# Antibody variants against a Lachnospiraceae poly(A) polymerase

Our target was poly(A) polymerase from Lachnospiraceae, possibly a single domain of it: MKLKKNINVQAFLETVKKCDGNVYFKTIEGDQLNLKSLLSQYILVSIIENRELIRNGIIEYSMEADAPMLAQFLE

Our starting antibody Fv, numbered sequentially along each chain, was: VH: QVQLVQSGAEVKKPGASVKVSCKAFGYTFTDYVLHWVRQAPGQGLEWVGWILDAVNKARYAQKFQGRVTMTRDTSISTAYMELSRLRSDDTAVYYCARDNVDGDDSYFDYWGQGTMVTVSS VL: DIQMTQSPSSVSASVGDRVTIACQASQSISKDLNWYQQRPGKAPQLLIYKASTLASGVPSRFSGSGSGTDFTLTINSLQPEDFATYYCQQYFSLLLTFGGGTKLEIK

Predicted starting complex, target first:
Amino acid sequence: MKLKKNINVQAFLETVKKCDGNVYFKTIEGDQLNLKSLLSQYILVSIIENRELIRNGIIEYSMEADAPMLAQFLE
Amino acid sequence: QVQLVQSGAEVKKPGASVKVSCKAFGYTFTDYVLHWVRQAPGQGLEWVGWILDAVNKARYAQKFQGRVTMTRDTSISTAYMELSRLRSDDTAVYYCARDNVDGDDSYFDYWGQGTMVTVSS
Amino acid sequence: DIQMTQSPSSVSASVGDRVTIACQASQSISKDLNWYQQRPGKAPQLLIYKASTLASGVPSRFSGSGSGTDFTLTINSLQPEDFATYYCQQYFSLLLTFGGGTKLEIK
């Protein structure tokens, strides 16, 4: 699953904090950020304007119950 | 030993700019987030913004958008906050503070001594 | 932005008293709330993080509780050094906000 274009990144990260499971941002090179970690959230906000990196990255979540909350930010 | 040392007090005219420095000692500068917080005389704490020192990226409180710029120089472990188009209500003590981000915990464990910025005609 | 409302804005108390300070968030912030103590003329110091965890070196007469929107700081058996201003601060959002502060004065 990928992030939608032009999302409110603060709203997305606040939604991630409300999730029960983990939420990962993974790069094409195989690096991953667990967005439940605050440092990872700072890193994501810092790179969000790099359109190529974000466009090629994927969001994964570990708990299906979290999917409805996250759906508004994903395509 | 962790320490944040800020530049000295400044007196400025309305319309000018001020640049406050915060030099870090005793830790790996690029491993942390640095915040700026101000306090007008007799008032509460007001968050100004943060800078992620490793990548020189910053975010600011809405009130300061367009007037504040946060930067850093990693070669001397120093962060900067520049506030432009100063007005009298920018008179405050400006603090830098280190965000100890550990897992999902975040708190300001070390603060600079503060820099008084006075804006008067 | 997440608004943080502290109450009361000031309180007068005597040494030995028990004082409770409230902090309310405009939306749920889970337990992502810190308390800071600021003595006159000094930088703030961390008192409590993650709503209820005492920072290193903080006396056990201090305690924090709450989750979601409503949080409290309690000081049991006030000491002379506790007369200061107390601030709550949320970090649920990366756009941080402080409460307006509660000034604790000697009666």

Every structure and every effect on binding that I describe came from computation rather than experiment.

## VL S30L

The first mutant carried VL S30L, in CDR-L1, where the serine had no steady contact with the target. Against the starting design, our initial reference, it was predicted to come out ahead. The leucine rested against target K17. A lysine has a long hydrocarbon stem beneath its charge, which probably gave the leucine a nonpolar surface to cover. This mutant became the reference.

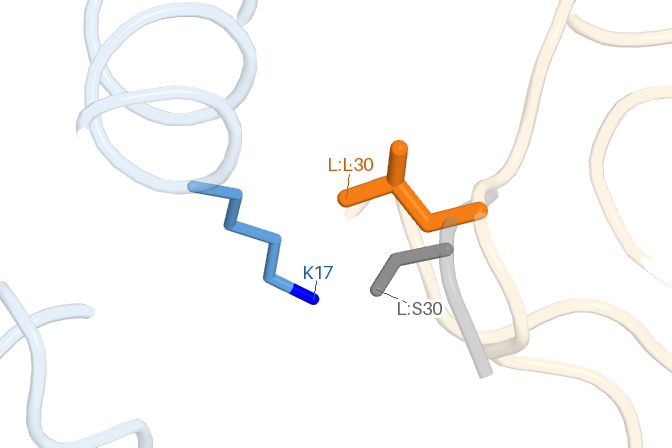
Here is VL S30L beside target K17, with the old side chain in gray, the new one in orange and the target in blue. These views use one predicted model apiece and draw its polar contacts as dashes; the discussion ignores those that don't recur across predictions.

## VH K57S and VL L95W

Next came VH K57S with VL L95W. The lysine had leaned on target S46, and the leucine had only grazed target Q10. For predicted binding, the pair was beneficial.

VH S57 stayed against target S46 and added a hydrogen bond to it, while VL W95 spanned target Q10 and V45. Elsewhere, VL S93 gained a hydrogen bond to target E14, and VL L30 lost its contact. Either the polar pairing or the broad ring could explain the gain. Both mutations entered the reference.

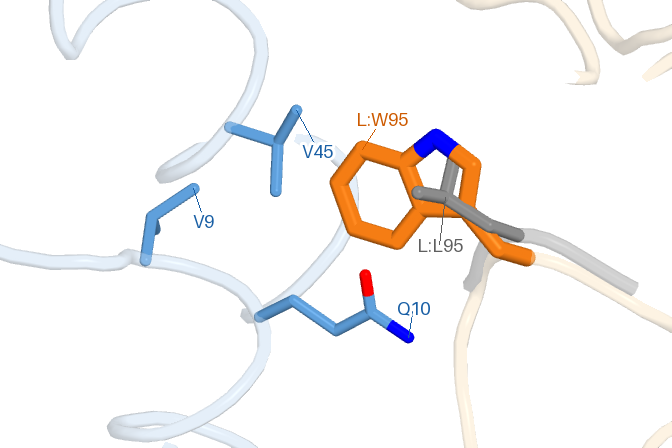
Here is VL L95W with target V9, Q10 and V45.

## VH W50M

VH W50M replaced a CDR-H2 tryptophan that lay against target Y42 and V45. Per the model, it probably impaired recognition severely. Methionine reached only Y42, and VH V33 and H35 lost their contacts with that tyrosine, although VH V101 gained one. A flexible chain apparently could not stand in for a rigid ring bridging neighboring helical turns.

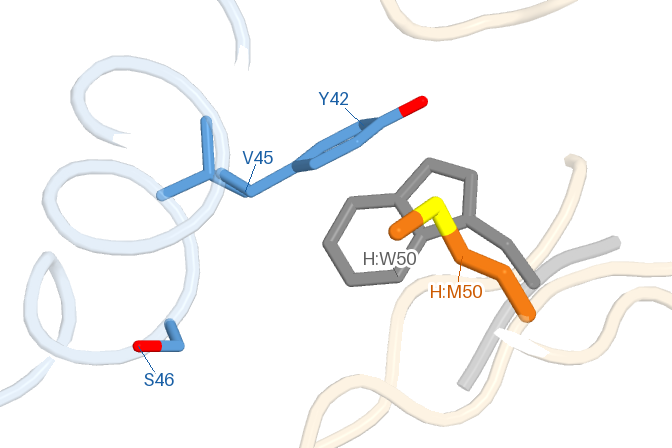
This view shows VH W50M with target Y42, V45 and S46.

## VL S93K

VL S93K changed a CDR-L3 serine that hydrogen-bonded to target Q10 and E14. The mutation was computed to be unfavorable for binding. Lysine did form a salt bridge with target E14, but the bond to Q10 disappeared, VL Q27 lost its bond to E14, and VL F92 left target K18. The new charge pair probably did not repay the disturbance around it.

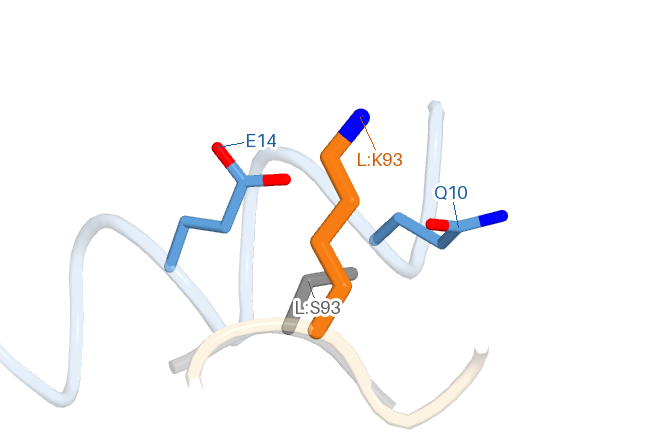
Here is VL S93K with target Q10 and E14.

## VH W50Y and VL W95N

This mutant combined VH W50Y and VL W95N. Both tryptophans had touched target V45, with the VH ring also meeting target Y42 and the VL ring target Q10. So here was the deal: it was predicted to bind far worse.

The tyrosine kept Y42, the asparagine merely brushed Q10, and neither reached V45. VH R59 also lost its hydrogen bond to the target V45 backbone. Uncovering that valine probably hurt, though we cannot divide the cost between the mutations.

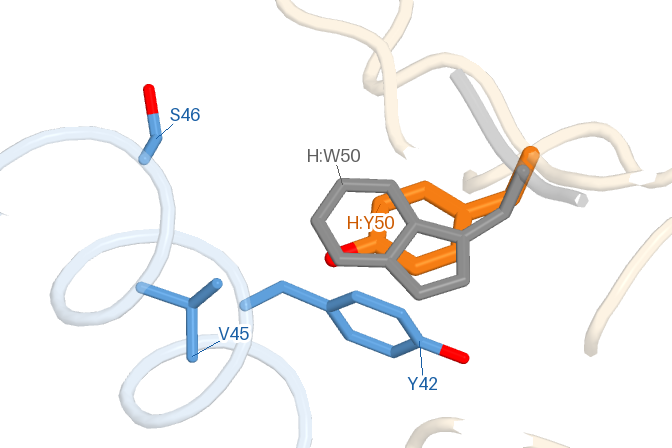
This close-up shows VH W50Y with target Y42, V45 and S46.

## VH V101W and VL W95H

VH V101W arrived with VL W95H. The CDR-H3 valine had nestled against target L38 and L39, and the tryptophan against target Q10 and V45. With these mutations, affinity was expected to fall sharply. VH W101 kept only L39, and VL H95 only Q10. Each site gave up a hydrophobic partner, perhaps because one ring was too bulky to fit and the other too small to reach.

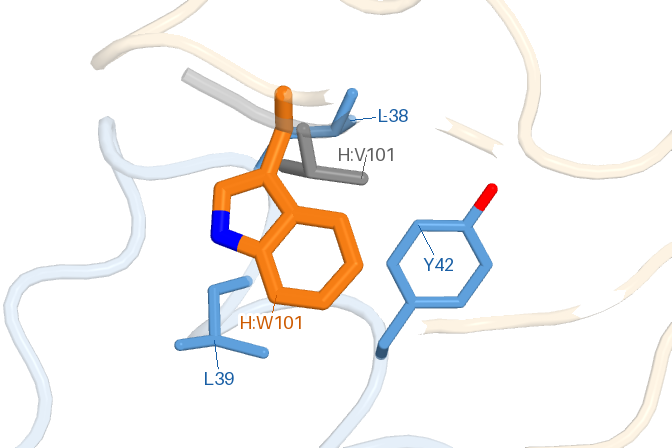
Here is VH V101W with target L38, L39 and Y42.

## VH V33N and VH V101M

VH V33N and V101M replaced two valines, the first touching target Y42 and the second target L38 and L39. Set against the reference, this mutant was predicted to underperform by a wide margin.

The asparagine made no lasting contact, and the methionine held only L38. VH H35 and S57 lost their hydrogen bonds to the target, and VH W50 slipped off target V45. Compact, branched hydrophobic side chains probably suited this patch better, though neither mutation was tested alone.

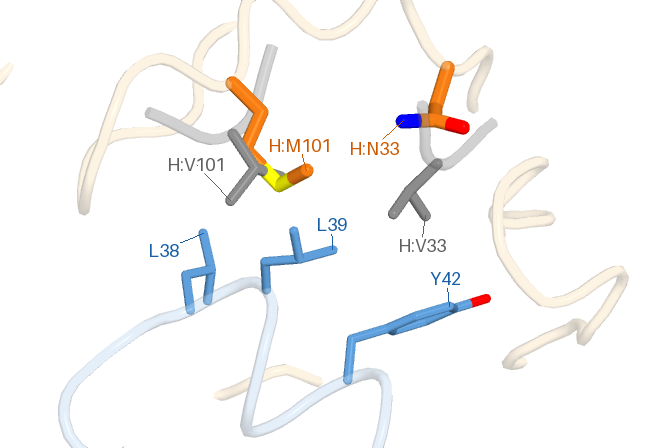
This view shows VH V101M and V33N with target L38, L39 and Y42.

## VH V33W and VH G103Y

Then came VH V33W and G103Y. The valine had touched target Y42, and the glycine had shared a backbone-to-backbone hydrogen bond with target L38. For modelled binding, the combination was highly detrimental.

The tryptophan met target L39 and Y42, and the tyrosine kept the backbone bond while reaching target S37. However, the hydrogen bonds from VH H35 to target Y42 and from VH S57 to target S46 disappeared. The added bulk may have pushed polar partners out of alignment.

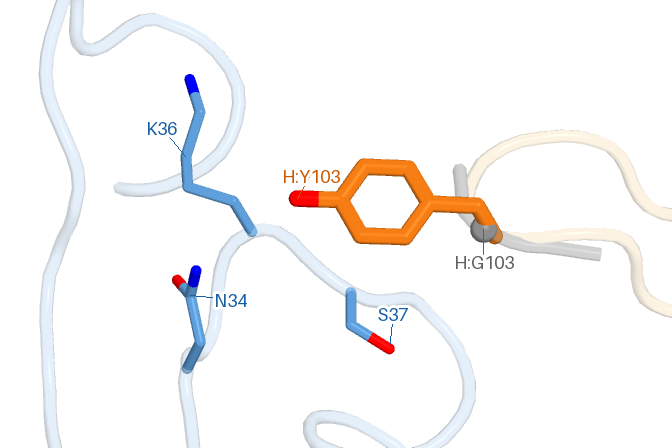
Here is VH G103Y with target N34, K36 and S37.

## VH G103E and VH D105S

VH G103E and D105S changed that same backbone-bonded glycine and an aspartate that skimmed target L38. According to the model, they probably left recognition intact. The backbone bond survived and the serine still only brushed L38, although VH S57 lost its bond to target S46. Neither side chain seemed to contribute much, and the reference stayed as it was.

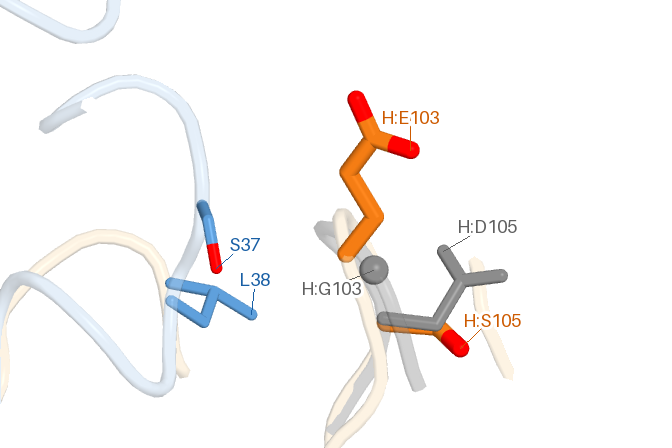
This close-up shows VH G103E and D105S with target S37 and L38.

## VH D53I and VH V101I

This mutant paired VH D53I with V101I. The aspartate had no steady target partner, while the valine sat against target L38 and L39. The pair was predicted to be favorable for binding.

VH I101 kept both leucines and also reached target Y42. VL L30 returned to target K17, while VL S93 lost its bond to target E14. Isoleucine preserves valine's branching and adds a carbon, which may have extended the fit in a way methionine and tryptophan did not. VH I53 made no steady contact, but an indirect contribution remained possible. Both mutations joined the reference.

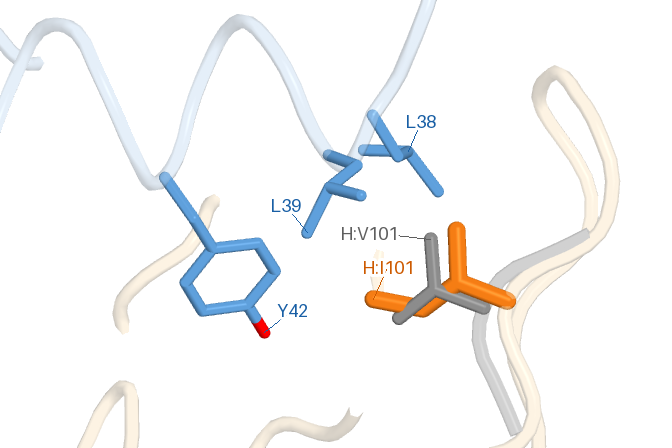
Here is VH V101I with target L38, L39 and Y42.

## VH H35Y

VH H35Y replaced a histidine that hydrogen-bonded to target Y42. Here was the story with this one: it was predicted to bind worse. The new tyrosine still bonded to Y42 and also pressed against it. Farther away, VL S93 regained target E14 and VL L30 lost target K17. These contacts did not clearly explain the decline, though the larger ring may have crowded the site.

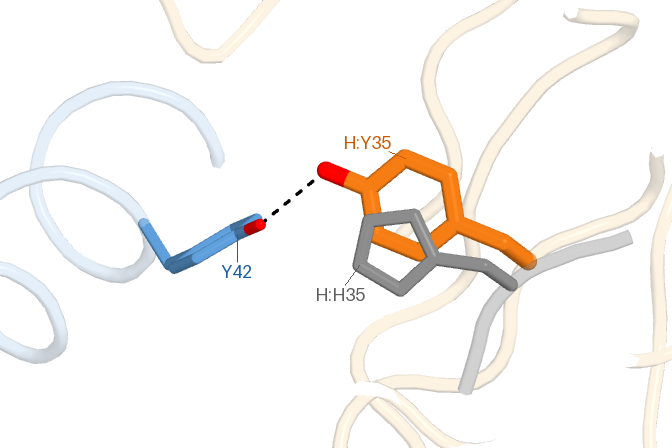
This view shows VH H35Y with target Y42.

## VL L94Q

VL L94Q changed a leucine lying among target Q41, Y42 and V45. With glutamine there, affinity was expected to decrease. It hydrogen-bonded to Q41 and still touched Y42, but lost V45. Meanwhile, VH H35, L52 and D99 all lost their interactions with target Y42. I would infer that the leucine helped seat that tyrosine against VH.

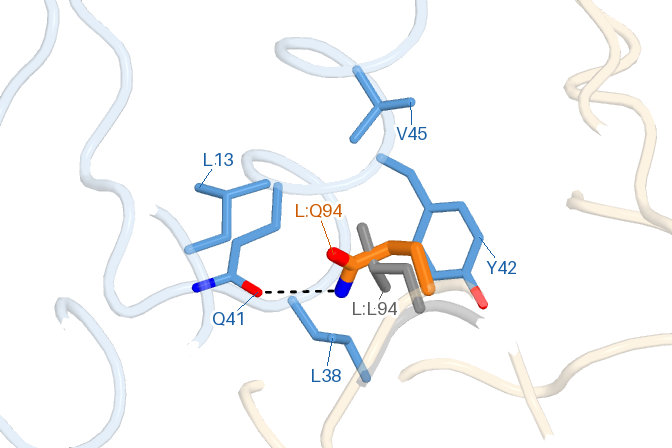
Here is VL L94Q with target L13, L38, Q41, Y42 and V45.

## VH G103T

VH G103T returned us to the glycine whose backbone bonded to target L38. In predicted binding, this mutant matched the reference. Threonine preserved the bond, presumably because it needed only main-chain atoms. VH I101 lost touch with target L39 at no evident cost. The mutation was not carried forward.

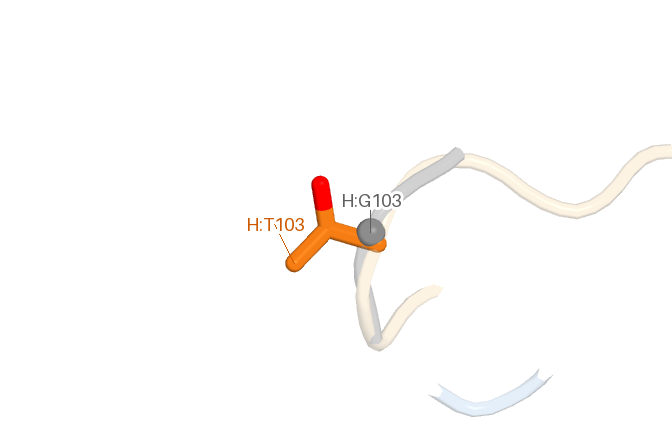
This is VH G103T, with no target residue near enough to draw.

## VH D109A

VH D109A removed a CDR-H3 charge that had no steady contact with the target. For computed binding, it was neutral. Alanine made no contact either, and VH I101 again let go of target L39. The position probably lay too far from the target to matter, and the reference kept its aspartate.

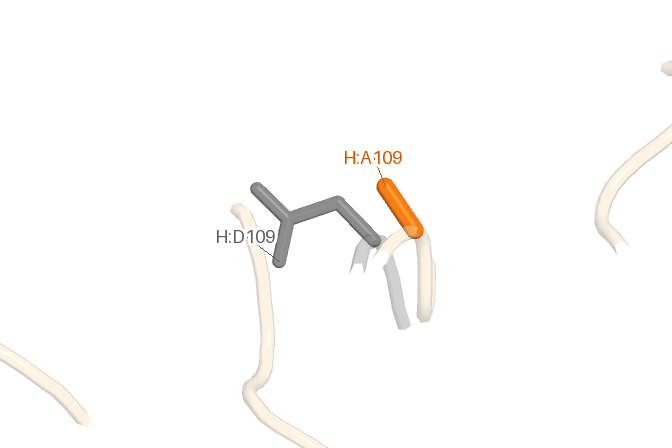
Here is VH D109A, with no target residue within drawing distance.

## VL S93L

VL S93L replaced the serine that, in this reference, hydrogen-bonded to target Q10. Per the model, it probably impaired recognition. Leucine spread across target Q10, L13, E14 and K17, but the backbones of VL Y91 and F92 lost their hydrogen bonds to K17, and F92 left target K18. As with lysine, a larger side chain seemed to gain contacts at its neighbors' expense.

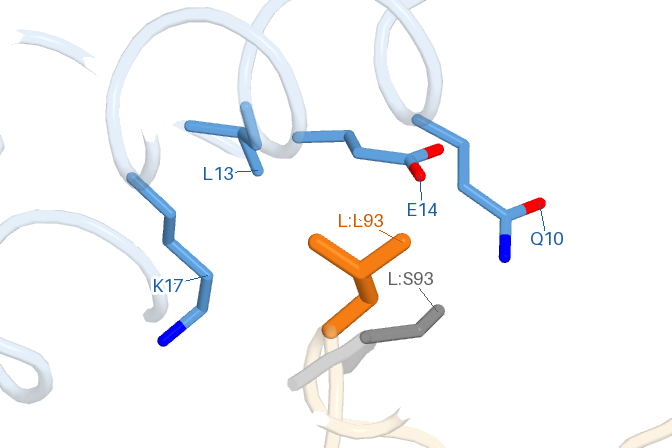
This view shows VL S93L with target Q10, L13, E14 and K17.

## VH A54S

VH A54S added a hydroxyl to a CDR-H2 alanine with no steady target contact. It was predicted to be neutral for binding. The serine found no target partner and no other contacts changed, suggesting a position outside the interface. The reference retained alanine.

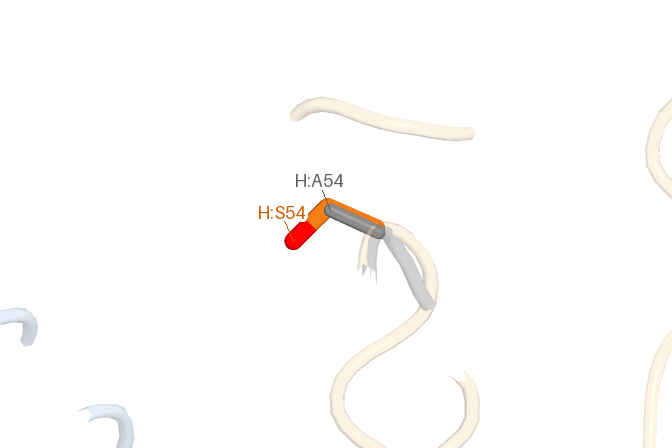
Here is VH A54S, with no target residue close enough to show.

## VH D99W and VL L94W

VH D99W came with VL L94W. The aspartate had hydrogen-bonded to target Y42, and the leucine had touched target Q41, Y42 and V45. So here was the deal with this pair: predicted binding was far worse.

VH W99 lay against target L38 and Y42 without the hydrogen bond, and VL W94 lost target Q41. VH H35 and L52 also lost Y42, and VH S57 lost its bond to target S46. Together, the large rings probably overfilled the space around the tyrosine.

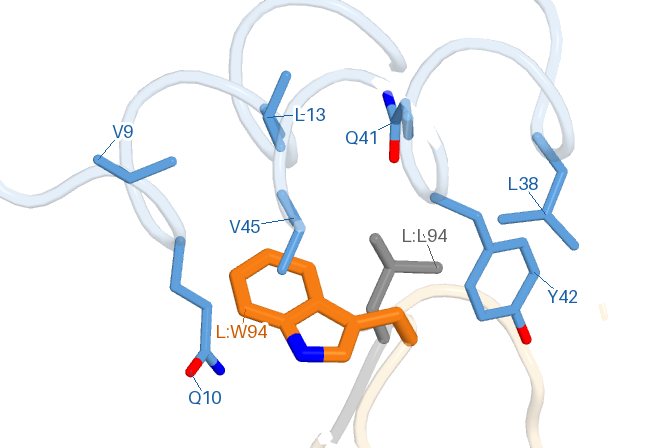
This close-up shows VL L94W with target V9, Q10, L13, L38, Q41, Y42 and V45.

## VH D53I, K57S and V101I with VL S30L and L95W

The best design overall carried these five mutations and was predicted to bind far better than the start, with a confidently modelled interface.

Its sequence was: VH: QVQLVQSGAEVKKPGASVKVSCKAFGYTFTDYVLHWVRQAPGQGLEWVGWILIAVNSARYAQKFQGRVTMTRDTSISTAYMELSRLRSDDTAVYYCARDNIDGDDSYFDYWGQGTMVTVSS VL: DIQMTQSPSSVSASVGDRVTIACQASQSILKDLNWYQQRPGKAPQLLIYKASTLASGVPSRFSGSGSGTDFTLTINSLQPEDFATYYCQQYFSLWLTFGGGTKLEIK

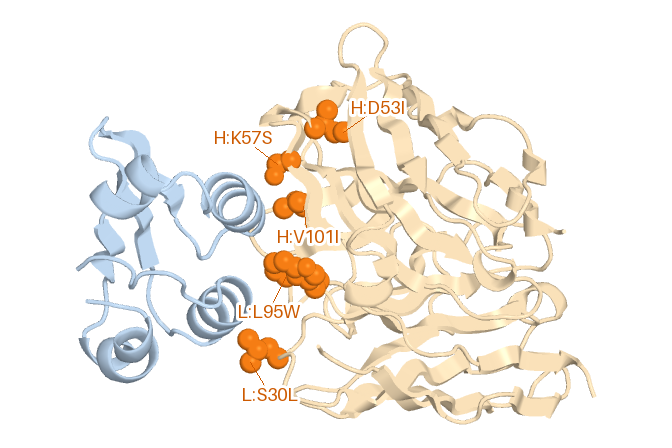
Here is the whole final complex, with the target in pale blue, the binder in pale orange and the side chains that differ from the start as orange spheres.

So what did this target want from a binder? Above all, the predictions favored a snug enclosure for target Y42. VH H35 and D99 supplied hydrogen bonds, while VH V33, W50, L52 and I101 and VL L94 supplied hydrophobic walls. Nearby, they favored tryptophans at VH 50 and VL 95 over target V45, and a compact branched residue at VH 101 against target L38 and L39.

Around that core, the favored design paired VH S57 with target S46, VH R59 with the target V45 backbone, and the VH 103 backbone with target L38. Target K17 had a salt bridge from VL D32, nonpolar cover from VL L30, and backbone bonds from VL Y91 and F92. Beside them, a small polar serine fared best at VL 93.

The predictions argued against shrinking those tryptophans, making the hydrophobic walls polar, enlarging VL 93, or crowding target Y42 with bigger rings, although several of these lessons rested on paired mutations. A new contact seldom paid off when it displaced the network around it.